# Designing a minibinder against a Bacillota inorganic diphosphatase

A phenylalanine on a loop, with acidic residues beside it, was the landmark of this site on the target, an inorganic diphosphatase from Bacillota. The starting design was a helical minibinder of 63 residues. All structures and binding effects described here were computed, not measured.

Target sequence: MKKFTVNVKIDRPIGYKDEFGTVYPVNYGFVEGVIAGDGEEQDVYIISKEINEELVVFEGEVVAVIYRKDDIEDKWVATKIGEKLSRKEIKKSVEFLEQYFDSEIKMLE

Starting binder: NEEDDRELREVEQEIRFYIRMLRQARRRGGRSSRRLVMILMRILLILLRRRNKVIRRMRRAAQ

The two are predicted to dock like this:
Amino acid sequence: MKKFTVNVKIDRPIGYKDEFGTVYPVNYGFVEGVIAGDGEEQDVYIISKEINEELVVFEGEVVAVIYRKDDIEDKWVATKIGEKLSRKEIKKSVEFLEQYFDSEIKMLE
Amino acid sequence: NEEDDRELREVEQEIRFYIRMLRQARRRGGRSSRRLVMILMRILLILLRRRNKVIRRMRRAAQ
């Protein structure tokens, strides 16, 4: 699977606090019209060294897929078009949620 | 619709149940409580995803 551009709608911006005590350190949202493995719209982490503000929408490039071995839904990682992210940077940024799952990061080419 | 409303109520009821258990486990502390917190957080995150899916479906139907 190769890198591709998406438009993401943000439903959990940076700083969002859920009722479980989790604070989102990155913008998190979904891609309308793209159906994930669970039959609902595809969820996306927005990870960028240059984005530290709350977003409502984001046009970016999907650079990695996170597979949860104990779940049928995968997650996409999008960043600014042309931005370079390492696997380590992605792992650190998503650990706030992925620590609870058995997940694997696959970098796209 | 009526089925989506029922599903939303059911998932929210489960979330309330597991949040109470999470809060109790966090107050106790210790190693056994940490394992329970990890299990409860996984359950709650799955339920949160399910709640969000129902909400998104309801929003699409309202368009």
């Amino acid at each position: 699977m190769k890198k591709f551009t998406v438009n993401v709608k943000i439903d959990r911006p940076i700083g969002y606090k859920d009722e479980f005590g989790t604070v989102y350190p990155v913008n998190y949202g979904f891609v309308e019209g793209v159906i994930a493995g669970d039959g609902e719209e595809q969820d996306v982490y927005i990870i960028s060294k240059e984005i530290n503000e709350e977003l409502v929408v984001f046009e970016g490039e999907v650079v990695a897929v996170i597979y949860r071995k104990d779940d049928i839904e995968d997650k996409w990682v999008a960043t600014k078009i042309g931005e370079k992210l390492s696997r380590k940077e992605i792992k650190k940024s998503v650990e706030f949620l992925e620590q609870y799952f058995d997940s694997e990061i696959k970098m796209l080419e | 619709n009526e089925e989506d409303d029922r599903e939303l109520r059911e998932v929210e009821q489960e979330i309330r149940f597991y949040i109470r258990m999470l809060r109790q486990a966090r107050r106790r502390g210790g190693r056994s409580s940490r394992r329970l917190v990890m299990i409860l957080m996984r359950i709650l995150l799955i339920l949160l995803r399910r709640r969000n899916k129902v909400i998104r479906r309801m929003r699409r139907a309202a368009q």

Each round tested a substitution on the incumbent, the best design up to that point.

## Round 1: L44I

Binder Leu44, in helix 2, rested against the landmark, target Phe20. With isoleucine there, the design ranked far worse and could not be placed reliably on the target. Both side chains are hydrophobic, so shape may have mattered: isoleucine branches closer to the backbone and suits a helix less well.

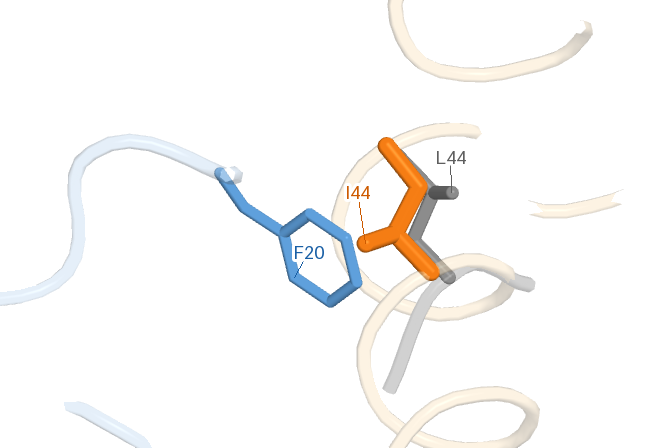
L44I near target Phe20, overlaid on the incumbent's pose, with the old side chain gray, the new one orange and target residues blue. In every panel, a dashed line is a polar contact in that particular model; the text counts only contacts that most of the models share.

## Round 2: R49H

Binder Arg49, in helix 2, formed salt bridges with target Asp71 and Glu73 but lay near the positive Arg68 and Lys75. Histidine left the ranking about the same and was not kept. It only grazed target Arg12, Tyr28, Asp43 and Lys75, so lost attraction and relieved repulsion may have cancelled.

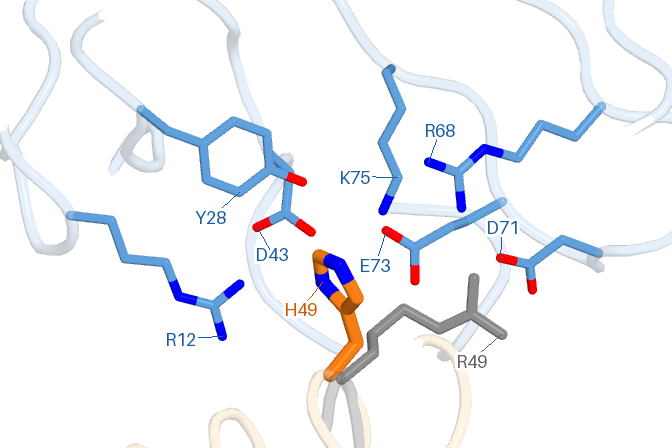
R49H among target Arg12, Arg68, Asp71, Glu73 and Lys75.

## Round 3: K53Q

Lys53, on the binder's second helix, lay against target Glu40. By the model, glutamine made the design far less likely to bind. No dependable pose emerged, perhaps because this acidic part of the target called for a positive partner.

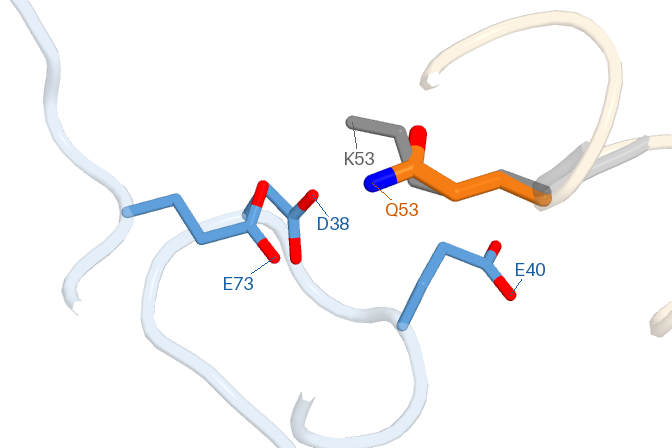
K53Q overlaid on the incumbent's pose, with target Asp38, Glu40 and Glu73.

## Round 4: R51E

Binder Arg51, also in helix 2, paired with target Glu19. Reversing its charge gave a design that ranked far worse, with no trustworthy placement. The substitution probably turned attraction into repulsion beside the Phe20 loop.

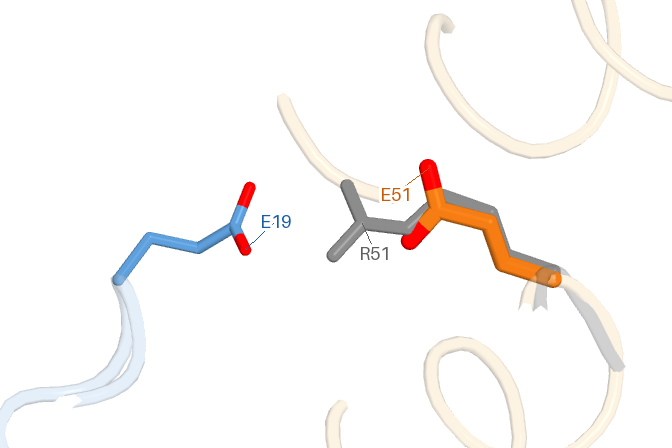
R51E overlaid on the incumbent's pose, with target Glu19.

## Round 5: R42F

From helix 2, binder Arg42 touched target Phe101, formed a salt bridge with Asp70 and hydrogen-bonded to the Tyr100 backbone. The phenylalanine variant ranked far worse, and its position on the target was uncertain. A phenyl ring can supply neither polar interaction, which likely accounted for the drop.

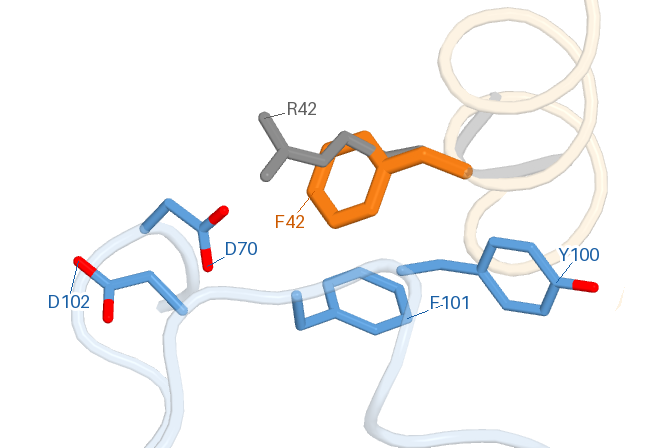
R42F overlaid on the incumbent's pose, with target Asp70, Tyr100 and Phe101.

## Round 6: L45T

Binder Leu45 reached from helix 2 into a cluster of target Phe20, Leu97, Tyr100 and Phe101. The model judged the threonine variant less likely to bind and found no convincing pose. Threonine was presumably too small and polar for these hydrophobic surroundings.

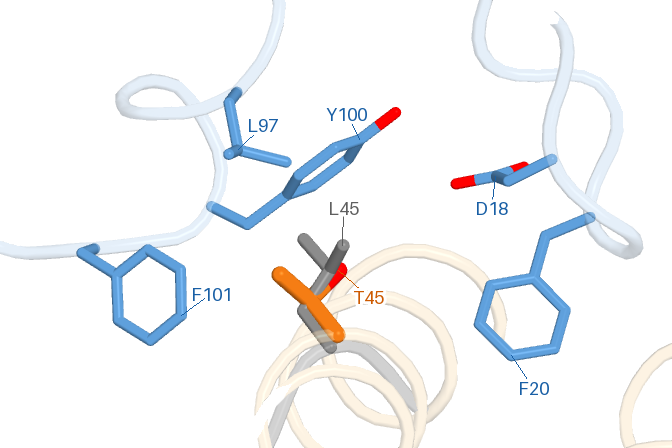
L45T with target Phe20, Leu97, Tyr100 and Phe101.

## Round 7: N52W

Binder Asn52, in helix 2, only brushed target Arg12. Tryptophan ranked better, and N52W was carried forward. The new ring lay against target Asp11 and Arg12, while binder Leu48 lost its packing with Arg12 and binder Arg60 its packing with target Glu41. The broad indole plausibly covered strand surface that asparagine had hardly reached.

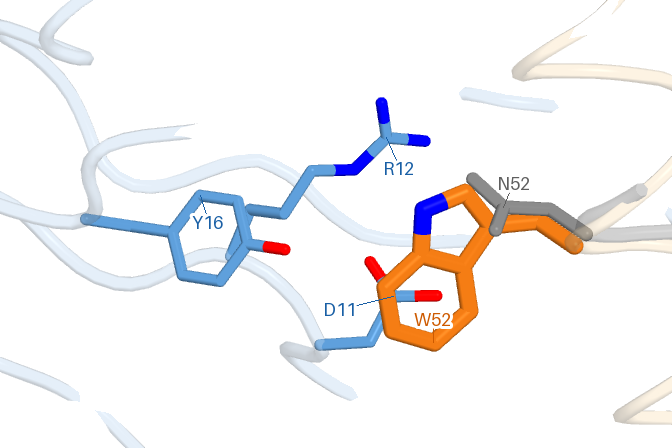
N52W with target Asp11, Arg12 and Tyr16.

## Round 8: L45F

In the new incumbent, binder Leu45 still sat among target Phe20, Leu97, Tyr100 and Phe101. Phenylalanine ranked about level, so leucine stayed. The ring retained those partners and added target Thr22, but binder Ile15 came away from Phe20. Taken with the threonine result, this suggested that the cluster needed hydrophobic bulk and that leucine supplied enough.

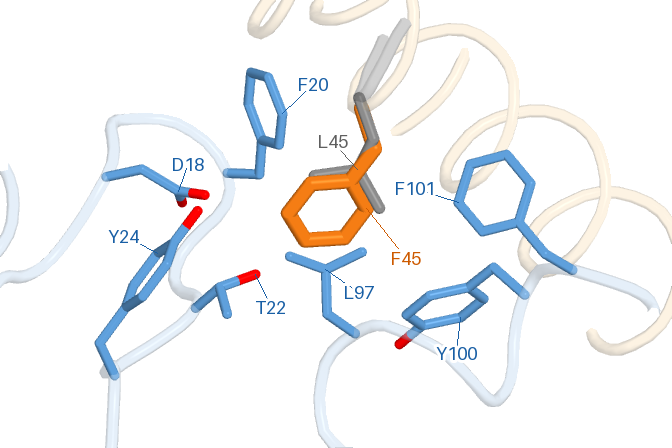
L45F with target Phe20, Thr22, Leu97, Tyr100 and Phe101.

## Round 9: R49E

Binder Arg49 remained paired with target Asp71 and Glu73, close to the like charge of Lys75. With glutamate, the design was more likely to bind, by the model, and became the incumbent.

Glu49 formed a salt bridge with target Arg12, although it neared the acidic Asp43. Binder Lys53 meanwhile lost its links to target Asp38 and the Glu41 backbone. Since histidine had earlier made no difference, the gain probably came from offering the target's basic residues a negative charge, beyond merely removing arginine.

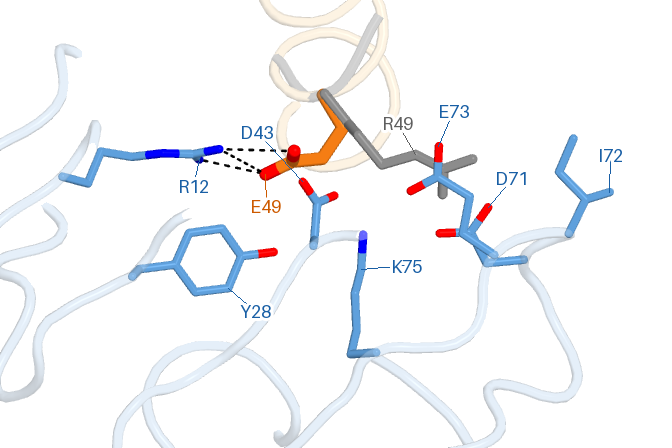
R49E with target Arg12, Asp43, Asp71, Glu73 and Lys75.

## Round 10: K53R

Binder Lys53 now touched target Glu40 and paired with Glu73. The ranking hardly moved with arginine, and lysine was retained. Arg53 bridged to both glutamates, and binder Arg56 gained contact with target Glu41. Given the earlier glutamine result, positive charge seemed to matter more than which residue carried it.

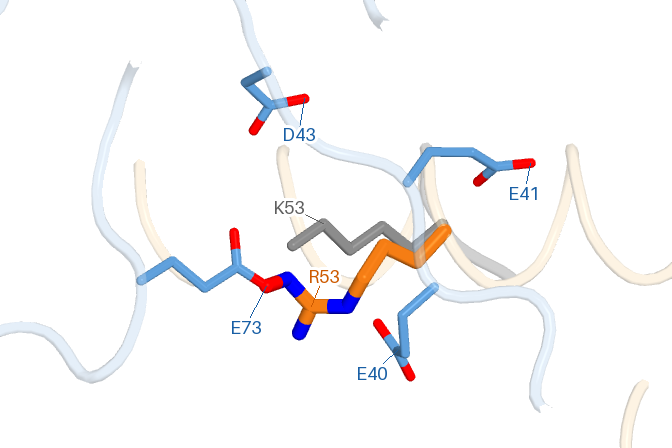
K53R with target Glu40, Glu41, Asp43 and Glu73.

## Round 11: W52L

Binder Trp52 covered target Asp11 and Arg12. Leucine ranked worse and was dropped. It reached only Arg12, and binder Glu49 switched from that residue to target Arg68 and Lys75, near Asp71. In helix 1, binder Ile19 lost contact with target Glu19, and binder Arg26 its hydrogen bond to the Phe20 backbone. A looser hold around Arg12 and the nearby loop may have been the cost.

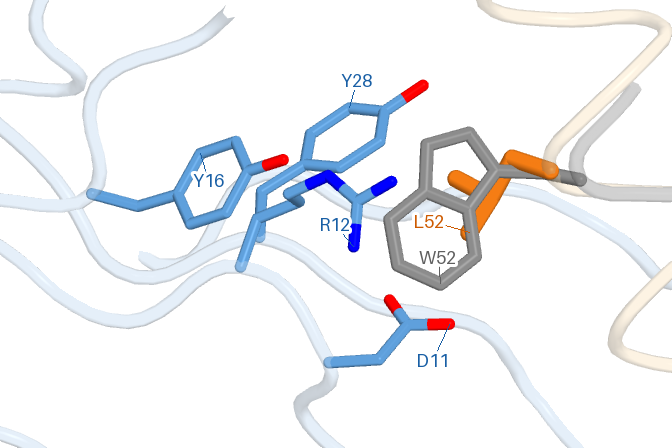
W52L with target Asp11, Arg12, Tyr16 and Tyr28.

## Round 12: R56I

Late in helix 2, binder Arg56 rested on target Phe30 and formed salt bridges with Asp11 and Asp43, despite the nearby Arg12. Isoleucine left the design far less likely to bind in the model, without a credible pose. A short, uncharged side chain presumably could not stand in for arginine between the aspartates.

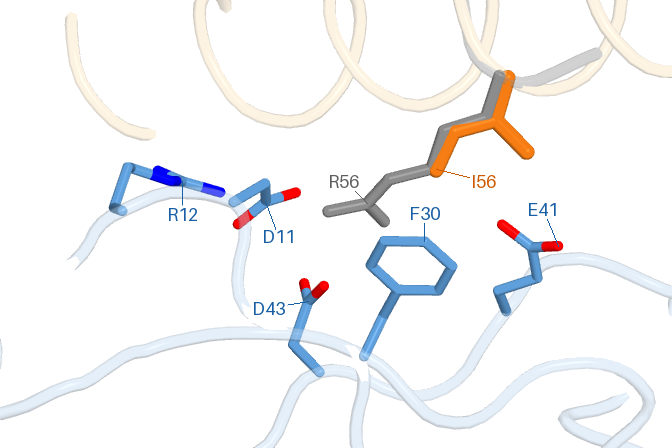
R56I overlaid on the incumbent's pose, with target Asp11, Arg12, Phe30 and Asp43.

## Round 13: L48D

Binder Leu48, in helix 2, leaned on target Phe20. The aspartate variant ranked better and took over as incumbent.

Asp48 still touched Phe20 and added a salt bridge with target Arg12, while binder Glu49 moved from Arg12 to target Arg68 and Lys75. This division of labour apparently outweighed the acidic neighbours: target Asp18 and Glu19 near Asp48, and target Asp71 near Glu49.

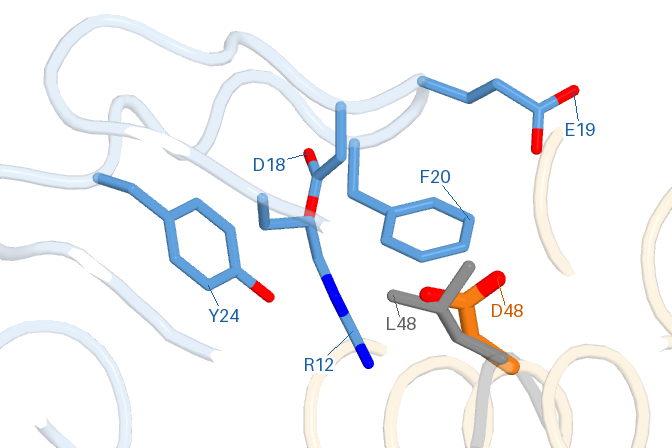
L48D with target Arg12, Asp18, Glu19 and Phe20.

## Round 14: W52L

Binder Trp52, still against target Asp11 and Arg12, was again replaced by leucine, now with Asp48 present. This time the design ranked about the same, and tryptophan stayed.

Leu52 again touched only Arg12. Binder Lys53 gained a salt bridge with target Asp43, binder Arg51 approached Arg12, and binder Leu22 left Phe20. Possibly Asp48 now held Arg12 well enough to make the large ring dispensable. The same substitution had fared differently in a different background.

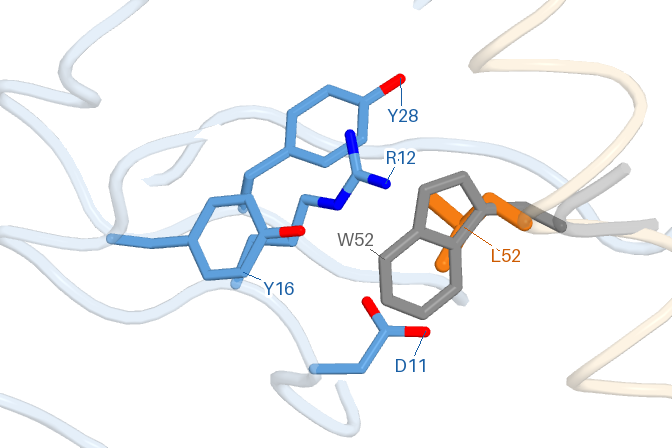
W52L beside target Asp11, Arg12, Tyr16 and Tyr28.

## Round 15: R60K

Near the end of helix 2, binder Arg60 paired with target Glu41. By the model, the lysine variant was about as likely to bind, and it was not adopted. Lys60 bridged to target Glu32 as well as Glu41, so either basic residue seemed adequate, with no evident benefit from the added pairing.

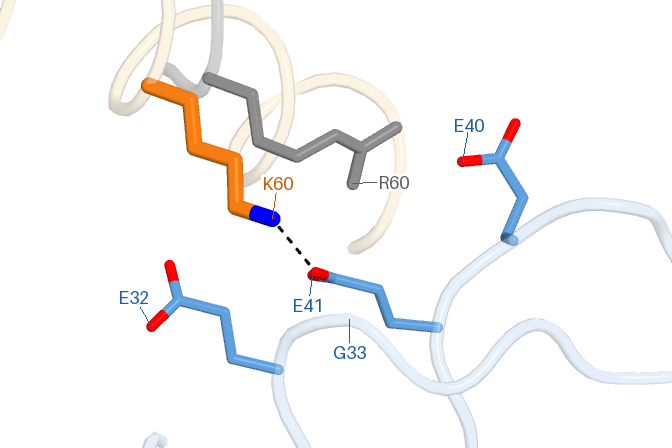
R60K with target Glu32, Glu40 and Glu41.

## Round 16: I15M

Binder Ile15, in helix 1, by now made only glancing contact with target Phe20. Methionine brought no real change in rank, and the incumbent stood. Met15 settled against Phe20, but binder Ile19, Asp48 and Arg51 all parted from target Glu19. Those gains and losses may have balanced.

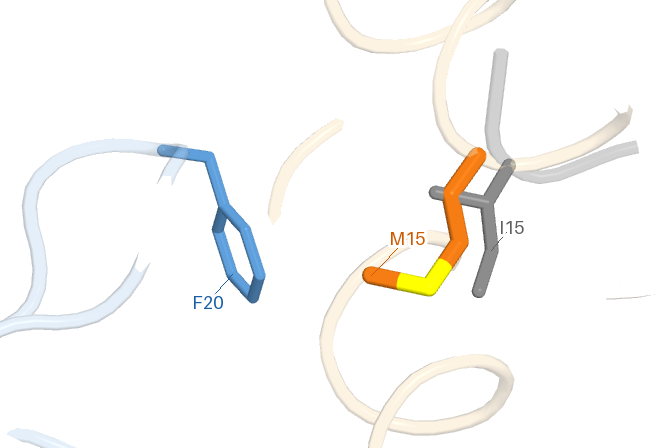
I15M with target Phe20.

## The final design and what this target wants

The best design came from round 13 and carried N52W, R49E and L48D. It ranked far better than the start, and its interface was predicted with confidence.

Final binder: NEEDDRELREVEQEIRFYIRMLRQARRRGGRSSRRLVMILMRILLILDERRWKVIRRMRRAAQ

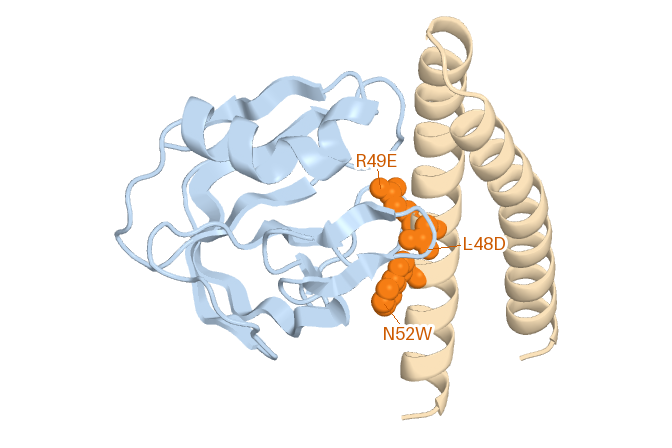
The final complex, with the target pale blue, the binder pale orange and the side chains from L48D, R49E and N52W as orange spheres.

The predictions favored a hydrophobic face around the target's aromatics. Binder Ile19, Leu22, Met41 and Leu44 surrounded target Phe20, while binder Met38, Met41, Leu45 and Ile46 covered the patch of Leu97, Tyr100 and Phe101. Leucine was preferred to isoleucine at binder position 44, and either leucine or phenylalanine served at 45.

Around that face, the model favored charges matched to their local partners. These were arginines at binder positions 42, 51 and 56, facing target Asp70, Glu19 and the Asp11/Asp43 pair respectively, with lysine or arginine serving at 53 and 60. Acids at 48 and 49 engaged target Arg12, Arg68 and Lys75. Tryptophan suited position 52, where leucine matched it only once Asp48 was present.

The changes to avoid, by these predictions, were beta-branched replacements like L44I and L45T, removing the positive charge at 42, 53 or 56, and reversing it at 51.